The starting design was an 80-residue minibinder that sat against a GCN5-related N-acetyltransferase from Cyanophyceae, making contact mainly through two helices and its strands.

Target: MCLPEEFLKLRRVNEQDCEILWNWVNDPAVRSSSFFSDLISWEEHVKWFINKLDLINCYYFIALNNHDKPIGQIRFDVNSQLQAEVDISIDIQERGKGYASHLIKLSVEHLFAHTLVKSINAFIKSDNQASIKSFQKAGFRYIGIEKIREKYFALHYIAVKNNE

Starting binder: EKEDEVKITKREHKVLKKVIKKYQGFQALVHLNEDNVLIGEDYIKNTIKYMETFLDSGELTDEKDIKALKSIIKKVKKLQ

In silico complex, binder last:
């Protein structure tokens, strides 16, 4: 019996991942938990993806299980104030196995160890209980409500380096 | 804890991007923005070493790129 949620590996996203990431981002659950819920065309995704791969302050990872099967993605966009914003999604076939919180913990540890990033910020829709629980289990703290792009309200969760 | 800021030109940014892509360890020491680079206070010497290693590697062949890397090294050495 395999216990896939006990062991995850990270690798950097590369050009070969464009299609799997497009399929993940267009999963209905992912769309409904996003602030912009319309389906994303292949052409829009490719343009966005090429841009993201070129950004040196974008840390974009594929999560692999014990059998080297891609099970999800996590991405950190880091600003000039050393604050990262995190986006995560898990393949629909792999949900409910504890992967989300494990991936968050693993990748946060990696980011703090390998960059100057001081804080990691998650902005979550109030009705996205799965994401809220995953970030809470990964040790993120709730710090309030944030208005996103002058339109949307998000629950703001944070992890701080060294947690002084 | 503080980062040191070094103002950079567009050409210097281009060259630092190459150093970051070449050396994963360098990426851990710095944060490259469009018009500056932030360097962790304790990492100045290691930052210089990576840039000098890249310069000595011979991978830069464009004289303007070589001058830009030398300029950044000089700027960072002034932080010591």
């Amino acid at each position: 019996m395999c216990l896939p949620e006990e062991f995850l590996k990270l690798r950097r996203v590369n050009e070969q991942d464009c299609e799997i990431l497009w399929n993940w981002v267009n999963d209905p659950a992912v769309r409904s938990s996003s602030f912009f819920s319309d389906l994303i065309s292949w052409e829009e995704h490719v343009k966005w993806f090429i841009n993201k791969l070129d950004l040196i302050n974008c840390y974009y990872f594929i999560a692999l299980n014990n059998h080297d099967k891609p099970i999800g993605q996590i991405r950190f966009d880091v600003n000039s104030q050393l604050q990262a914003e995190v986006d995560i999604s898990i393949d629909i076939q792999e949900r409910g196995k504890g992967y989300a919180s494990h991936l968050i913990k693993l990748s946060v540890e990696h980011l703090f160890a390998h960059t100057l990033v001081k804080s990691i910020n998650a902005f979550i829709k109030s009705d996205n209980q799965a994401s809220i629980k995953s970030f809470q289990k990964a040790g993120f703290r709730y710090i309030g409500i944030e208005k996103i792009r002058e339109k949307y309200f998000a629950l703001h969760y944070i992890a701080v380096k060294n947690n002084e | 804890e503080k980062e040191d800021e070094v103002k950079i030109t567009k050409r210097e940014h281009k060259v630092l991007k190459k150093v970051i892509k070449k050396y994963q360890g360098f990426q851990a020491l710095v944060h490259l923005n469009e018009d500056n680079v932030l360097i962790g206070e304790d990492y100045i010497k290691n930052t210089i070493k990576y840039m000098e290693t890249f310069l000595d590697s011979g991978e830069l062949t464009d004289e303007k790129d070589i001058k830009a890397l030398k300029s950044i090294i000089k700027k960072v050495k002034k932080l010591q």

On the binder's first helix, Lys17 and Lys21 formed salt bridges with target Asp54, while Lys17 and Ile20 leaned on target Ile56. The second helix reached target Tyr59 and His114. From the strands, Glu3, His31 and Leu38 gathered around target Leu82, and the Leu32 backbone hydrogen-bonded to target Asn57. Every structure and binding outcome here came from computation rather than experiment.

Each mutant was built on and compared with the template, meaning the best binder so far.

## Mutant 1: position 31

Histidine 31 to asparagine altered a second-strand residue that touched target Asn57, Val78 and Leu82 and hydrogen-bonded to the Asn79 backbone. Our model estimated that this greatly diminished binding. No reliable pose emerged, so perhaps this template depended on the ring's packing.

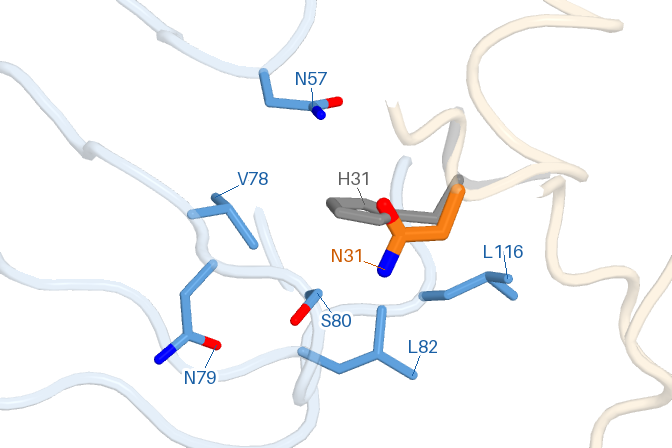
Histidine 31 to asparagine, overlaid on the template pose near target Asn57, Asn79 and Leu82, with the old side chain gray, the new one orange and target residues blue. In every panel, a dashed line is a polar contact in that particular model; the description keeps to bonds found in a majority of the models.

## Mutant 2: positions 38 and 43

Leucine 38 to aspartate came with tyrosine 43 to valine. Leu38, on the third strand, had rested against target Leu82, and loop residue Tyr43 against target Leu116. Per the model, the pair probably impaired recognition severely. The binder could not be placed confidently. A carboxylate beside a leucine is a plausible cause, though neither substitution was tested alone.

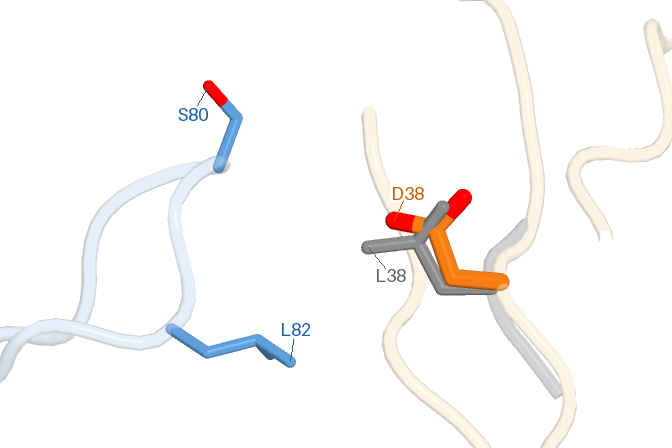
Leucine 38 to aspartate, overlaid on the template pose near target Ser80 and Leu82.

## Mutant 3: positions 29 and 31

Leucine 29 to methionine, at a second-helix site grazing target Leu116, accompanied histidine 31 to asparagine, which again removed the ring beside target Val78. The variant was predicted to be strongly affinity-reducing. Its pose was uncertain, and methionine evidently did not rescue the asparagine.

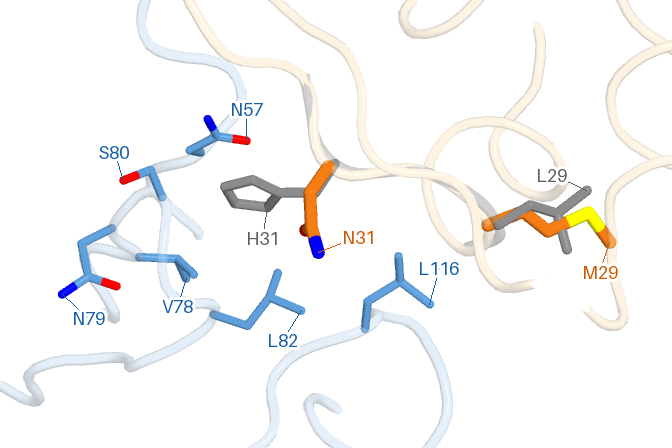
Histidine 31 to asparagine and leucine 29 to methionine, overlaid on the template pose near target Asn79, Leu82 and Leu116.

## Mutant 4: positions 1, 3 and 29

This combined glutamate 1 to proline, glutamate 3 to arginine and leucine 29 to alanine. Glu3 had touched target Leu82 and paired with target Lys118, while Glu1 and Leu29 only brushed the surface. Our model estimated that binding diminished. There was no dependable pose to inspect, but turning a salt bridge into a pair of positive charges may have contributed.

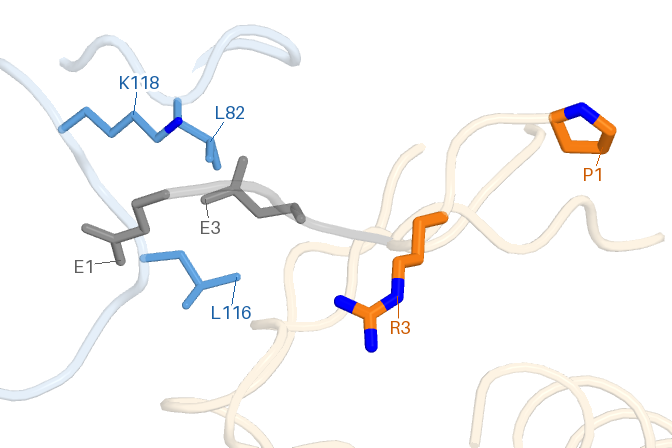
Glutamate 3 to arginine and glutamate 1 to proline, overlaid on the template pose near target Leu82 and Lys118.

## Mutant 5: position 28

Alanine 28 to glycine removed a second-helix methyl group that lay against target His114. Per the model, this probably enhanced recognition, and the mutant became the template. Gly28 made a backbone-to-backbone hydrogen bond with target Leu116, and binder Gln27 gained hydrogen bonds to target Cys58 and Tyr59, although Asn33 eased away from target Ser80. Losing the methyl likely let the helix settle closer.

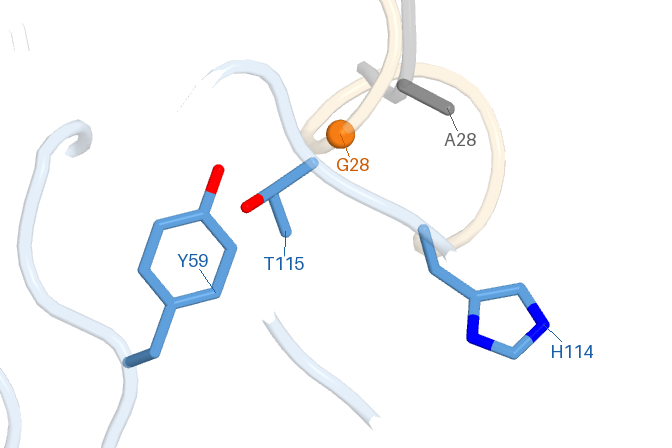
Alanine 28 to glycine, near target Tyr59, His114 and Thr115.

## Mutant 6: position 31

Histidine 31 to asparagine was tried on the Gly28 template, where His31 had its earlier contacts plus a hydrogen bond to target Asn57. The substitution was computed to be strongly affinity-reducing. No convincing pose formed, suggesting that this template also relied on the ring.

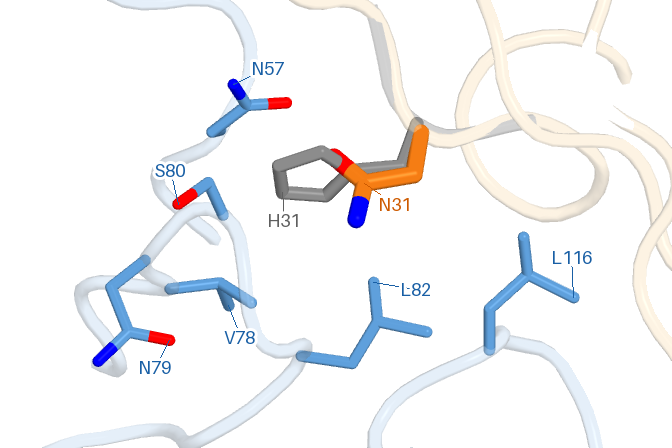
Histidine 31 to asparagine, overlaid on the template pose near target Asn57, Val78 and Asn79.

## Mutant 7: position 31

Histidine 31 to valine replaced the same ring, with its hydrogen bonds to target Asn57 and Asn79. Our model estimated a large loss of binding, and the pose was unresolved. Valine suits strands, but its side chain cannot hydrogen-bond, which probably mattered here.

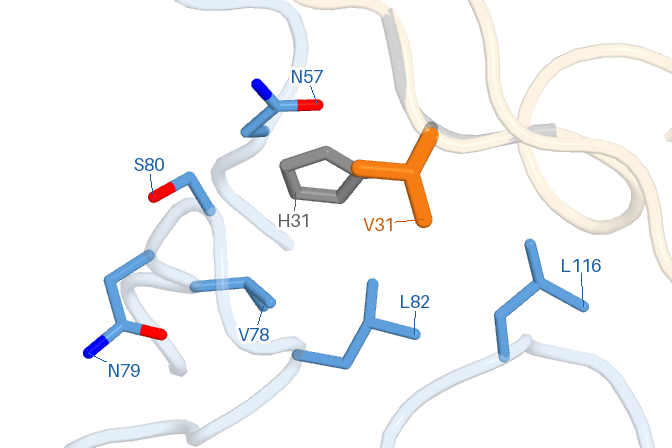
Histidine 31 to valine, overlaid on the template pose near target Asn57, Asn79 and Leu82.

## Mutant 8: positions 24, 29 and 46

The substitutions were glutamine 24 to glutamate, leucine 29 to methionine and asparagine 46 to glutamate. On the second helix, Gln24 had touched target Arg12 and Leu29 had skimmed target His114 and Leu116. Asn46, on the third helix, had no lasting contact. Per the model, the trio probably enhanced recognition, and all were carried forward. Contacts stayed essentially the same and did not explain the gain, though Glu24 may have attracted target Arg12.

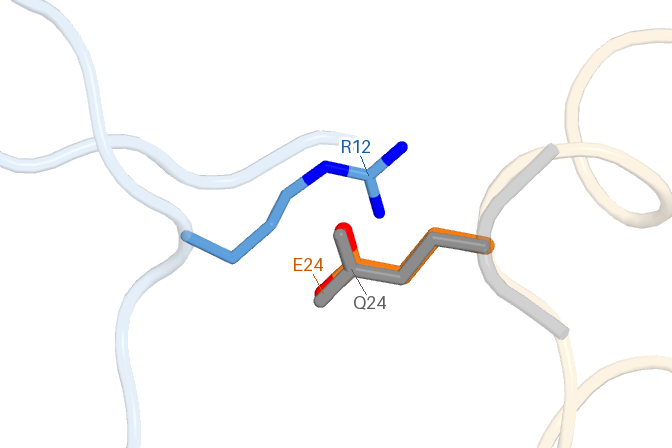
Glutamine 24 to glutamate, beside target Arg12.

## Mutant 9: positions 27 and 33

Glutamine 27 to aspartate was paired with asparagine 33 to threonine. Gln27 had hydrogen-bonded with target Arg12, Ile56 and Tyr59 and lain against that tyrosine, while loop residue Asn33 only grazed target Ser80. The variant was predicted to reduce affinity sharply. It had no trustworthy pose. Aspartate is shorter and lacks glutamine's hydrogen-bond donor, a possible explanation, although threonine may have shared the blame.

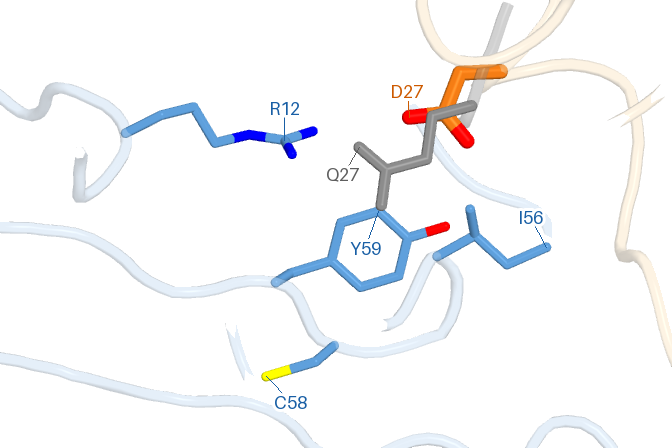
Glutamine 27 to aspartate, near target Arg12, Ile56 and Tyr59.

## Mutant 10: positions 1 and 27

Glutamate 1 to methionine came with glutamine 27 to arginine. In this template Glu1 had paired with target Lys161, and Gln27 had linked target Arg12, Ile56 and Tyr59. Our model estimated that the substitutions boosted binding, so both entered the template.

The Met1 backbone hydrogen-bonded to target Lys118. Arg27 lay along target Ile56 and bonded to its backbone and that of Cys58, despite the nearby positive charge of target Arg12. Binder Glu24 now formed a salt bridge with that target arginine, possibly offsetting the repulsion. Binder Lys21 lost hydrogen bonds to the target backbone but gained contact with Ile56.

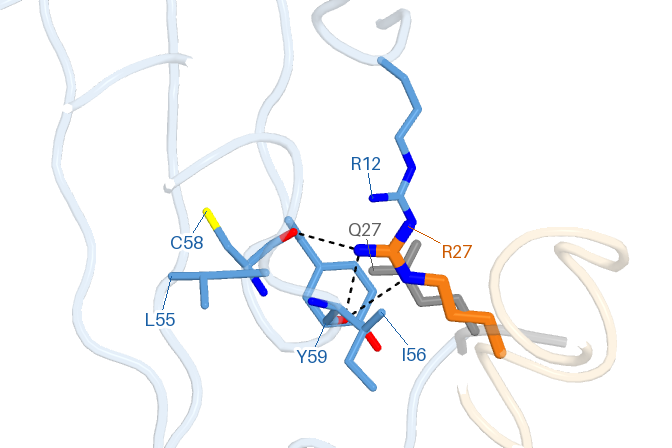
Glutamine 27 to arginine, near target Arg12, Ile56 and Cys58.

## Mutant 11: positions 26 and 31

Phenylalanine 26 to methionine accompanied histidine 31 to asparagine. Phe26, on the second helix, had no persistent target contact, while His31 still engaged target Asn57, Val78, Asn79 and Leu82. Per the model, the pair probably enhanced recognition, and both were kept.

Asn31 retained the bond to the target's Asn79 backbone and the contact with Leu82. Binder Arg27 gained hydrogen bonds to target Leu55 and Tyr59, while Tyr43 left target Leu116. Since asparagine had fared badly before, Met26 or the intervening substitutions presumably changed what this site could accept.

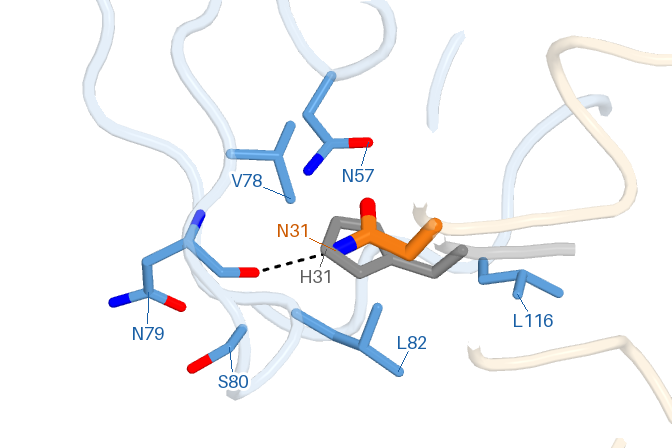
Histidine 31 to asparagine, near target Asn57, Asn79 and Leu82.

## Mutant 12: positions 31 and 33

Asparagine 31 to methionine and asparagine 33 to leucine replaced amides that hydrogen-bonded to target Asn79 and Asn57, respectively. The variant was modelled as strongly affinity-reducing. Met31 touched target Asn57, Val78, Asn79 and Leu82, and Leu33 touched target Ser80, but the hydrogen bonds vanished and Arg27 lost its packing against target Tyr59. Hydrophobic contact apparently could not replace polar pairing.

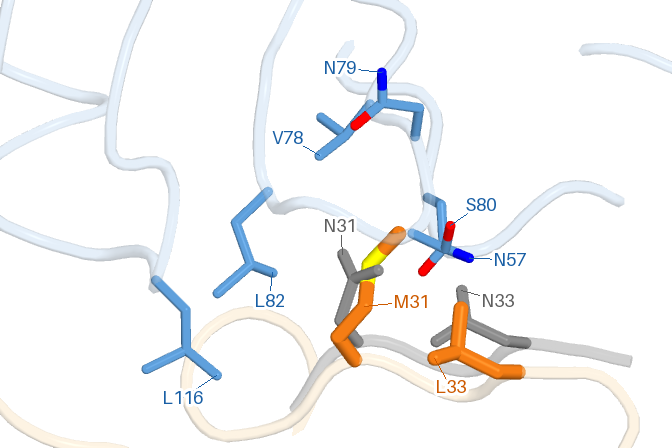
Asparagine 31 to methionine and asparagine 33 to leucine, near target Asn57, Asn79 and Ser80.

## Mutant 13: positions 28 and 32

Glycine 28 to tryptophan came with leucine 32 to glutamine. Gly28 had lightly touched target Tyr59 and His114 through Leu116, while Leu32 had covered target Ile56 and bonded to Asn57. Our model estimated that binding fell steeply, with no reliable placement. Tryptophan may have crowded the helix away, and glutamine may have spoiled a hydrophobic contact.

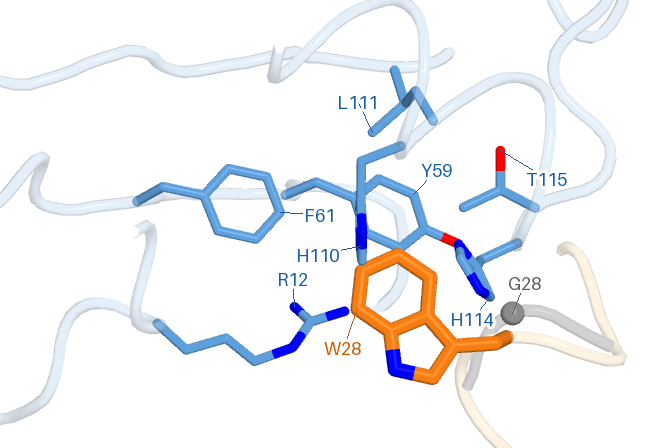
Glycine 28 to tryptophan, overlaid on the template pose near target Tyr59, His114 and Thr115.

## Mutant 14: positions 6 and 21

Valine 6 to isoleucine, at a first-strand site without steady target contact, joined lysine 21 to arginine. Lys21 had touched target Ile56 and paired with Asp54. Per the model, recognition probably stayed about the same, and the template was unchanged. Arg21 kept the salt bridge and bonded to the backbones of target Leu53 and Asp54, while Asn31 switched its hydrogen bond from target Asn79 to Asn57. Either positive side chain seemed adequate.

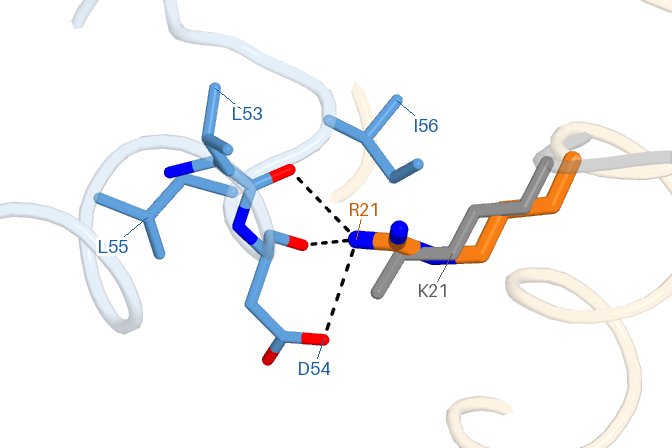
Lysine 21 to arginine, near target Leu53, Asp54 and Ile56.

## Mutant 15: positions 29 and 31

Methionine 29 to glutamate was combined with asparagine 31 to histidine. Met29 had brushed target Leu116, and Asn31 had engaged target Asn79 and Leu82. The variant was predicted to be strongly affinity-reducing. His31 recovered its old contacts, but Asn33 lost its bond to target Asn57 and Arg27 its packing against target Tyr59. The charge of Glu29, still grazing target Leu116, may have been costly, or histidine may no longer have suited the template.

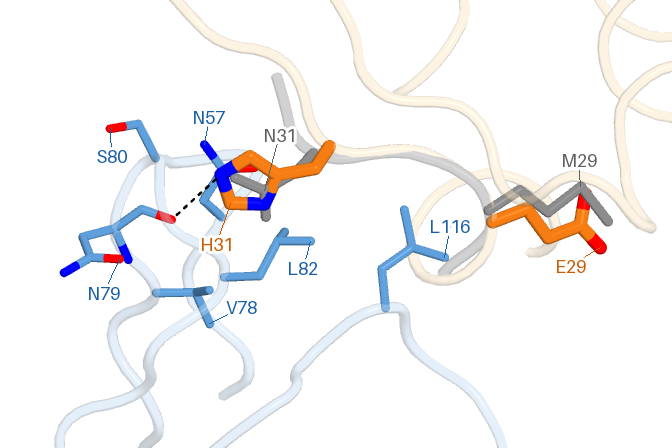
Asparagine 31 to histidine and methionine 29 to glutamate, near target Asn57, Leu82 and Leu116.

## What the predictions favored

Mutant 11 was the best design, with far better predicted binding than the start. It carried Met1, Glu24, Met26, Arg27, Gly28, Met29, Asn31 and Glu46.

Final binder: MKEDEVKITKREHKVLKKVIKKYEGMRGMVNLNEDNVLIGEDYIKETIKYMETFLDSGELTDEKDIKALKSIIKKVKKLQ

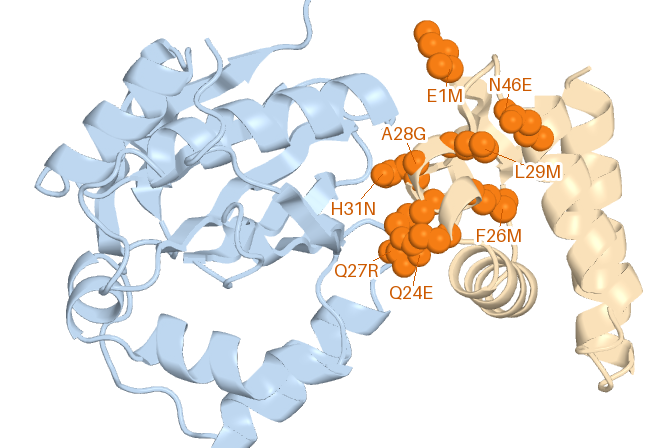
The final complex, with the target pale blue, the binder pale orange and side chains that differ from the start as orange spheres.

The favored designs held positive side chains at binder positions 17 and 21 against target Asp54, and glutamates at 3 and 24 against target Lys118 and Arg12. Hydrophobic Ile20 and Leu32 covered target Ile56, and Leu38 covered target Leu82. The predictions also favored a long hydrogen-bond donor at 27, polar side chains at 31 and 33, and glycine at 28, the only gain traced to a single substitution. Whether histidine or asparagine suited position 31 appeared to depend on the rest of the binder.

The predictions argued against purely hydrophobic residues at 31. Less certainly, because the substitutions came in combinations, they also disfavored bulk at 28, acids at 27, 29 or 38, a positive charge at 3, a polar residue at 32 and leucine at 33.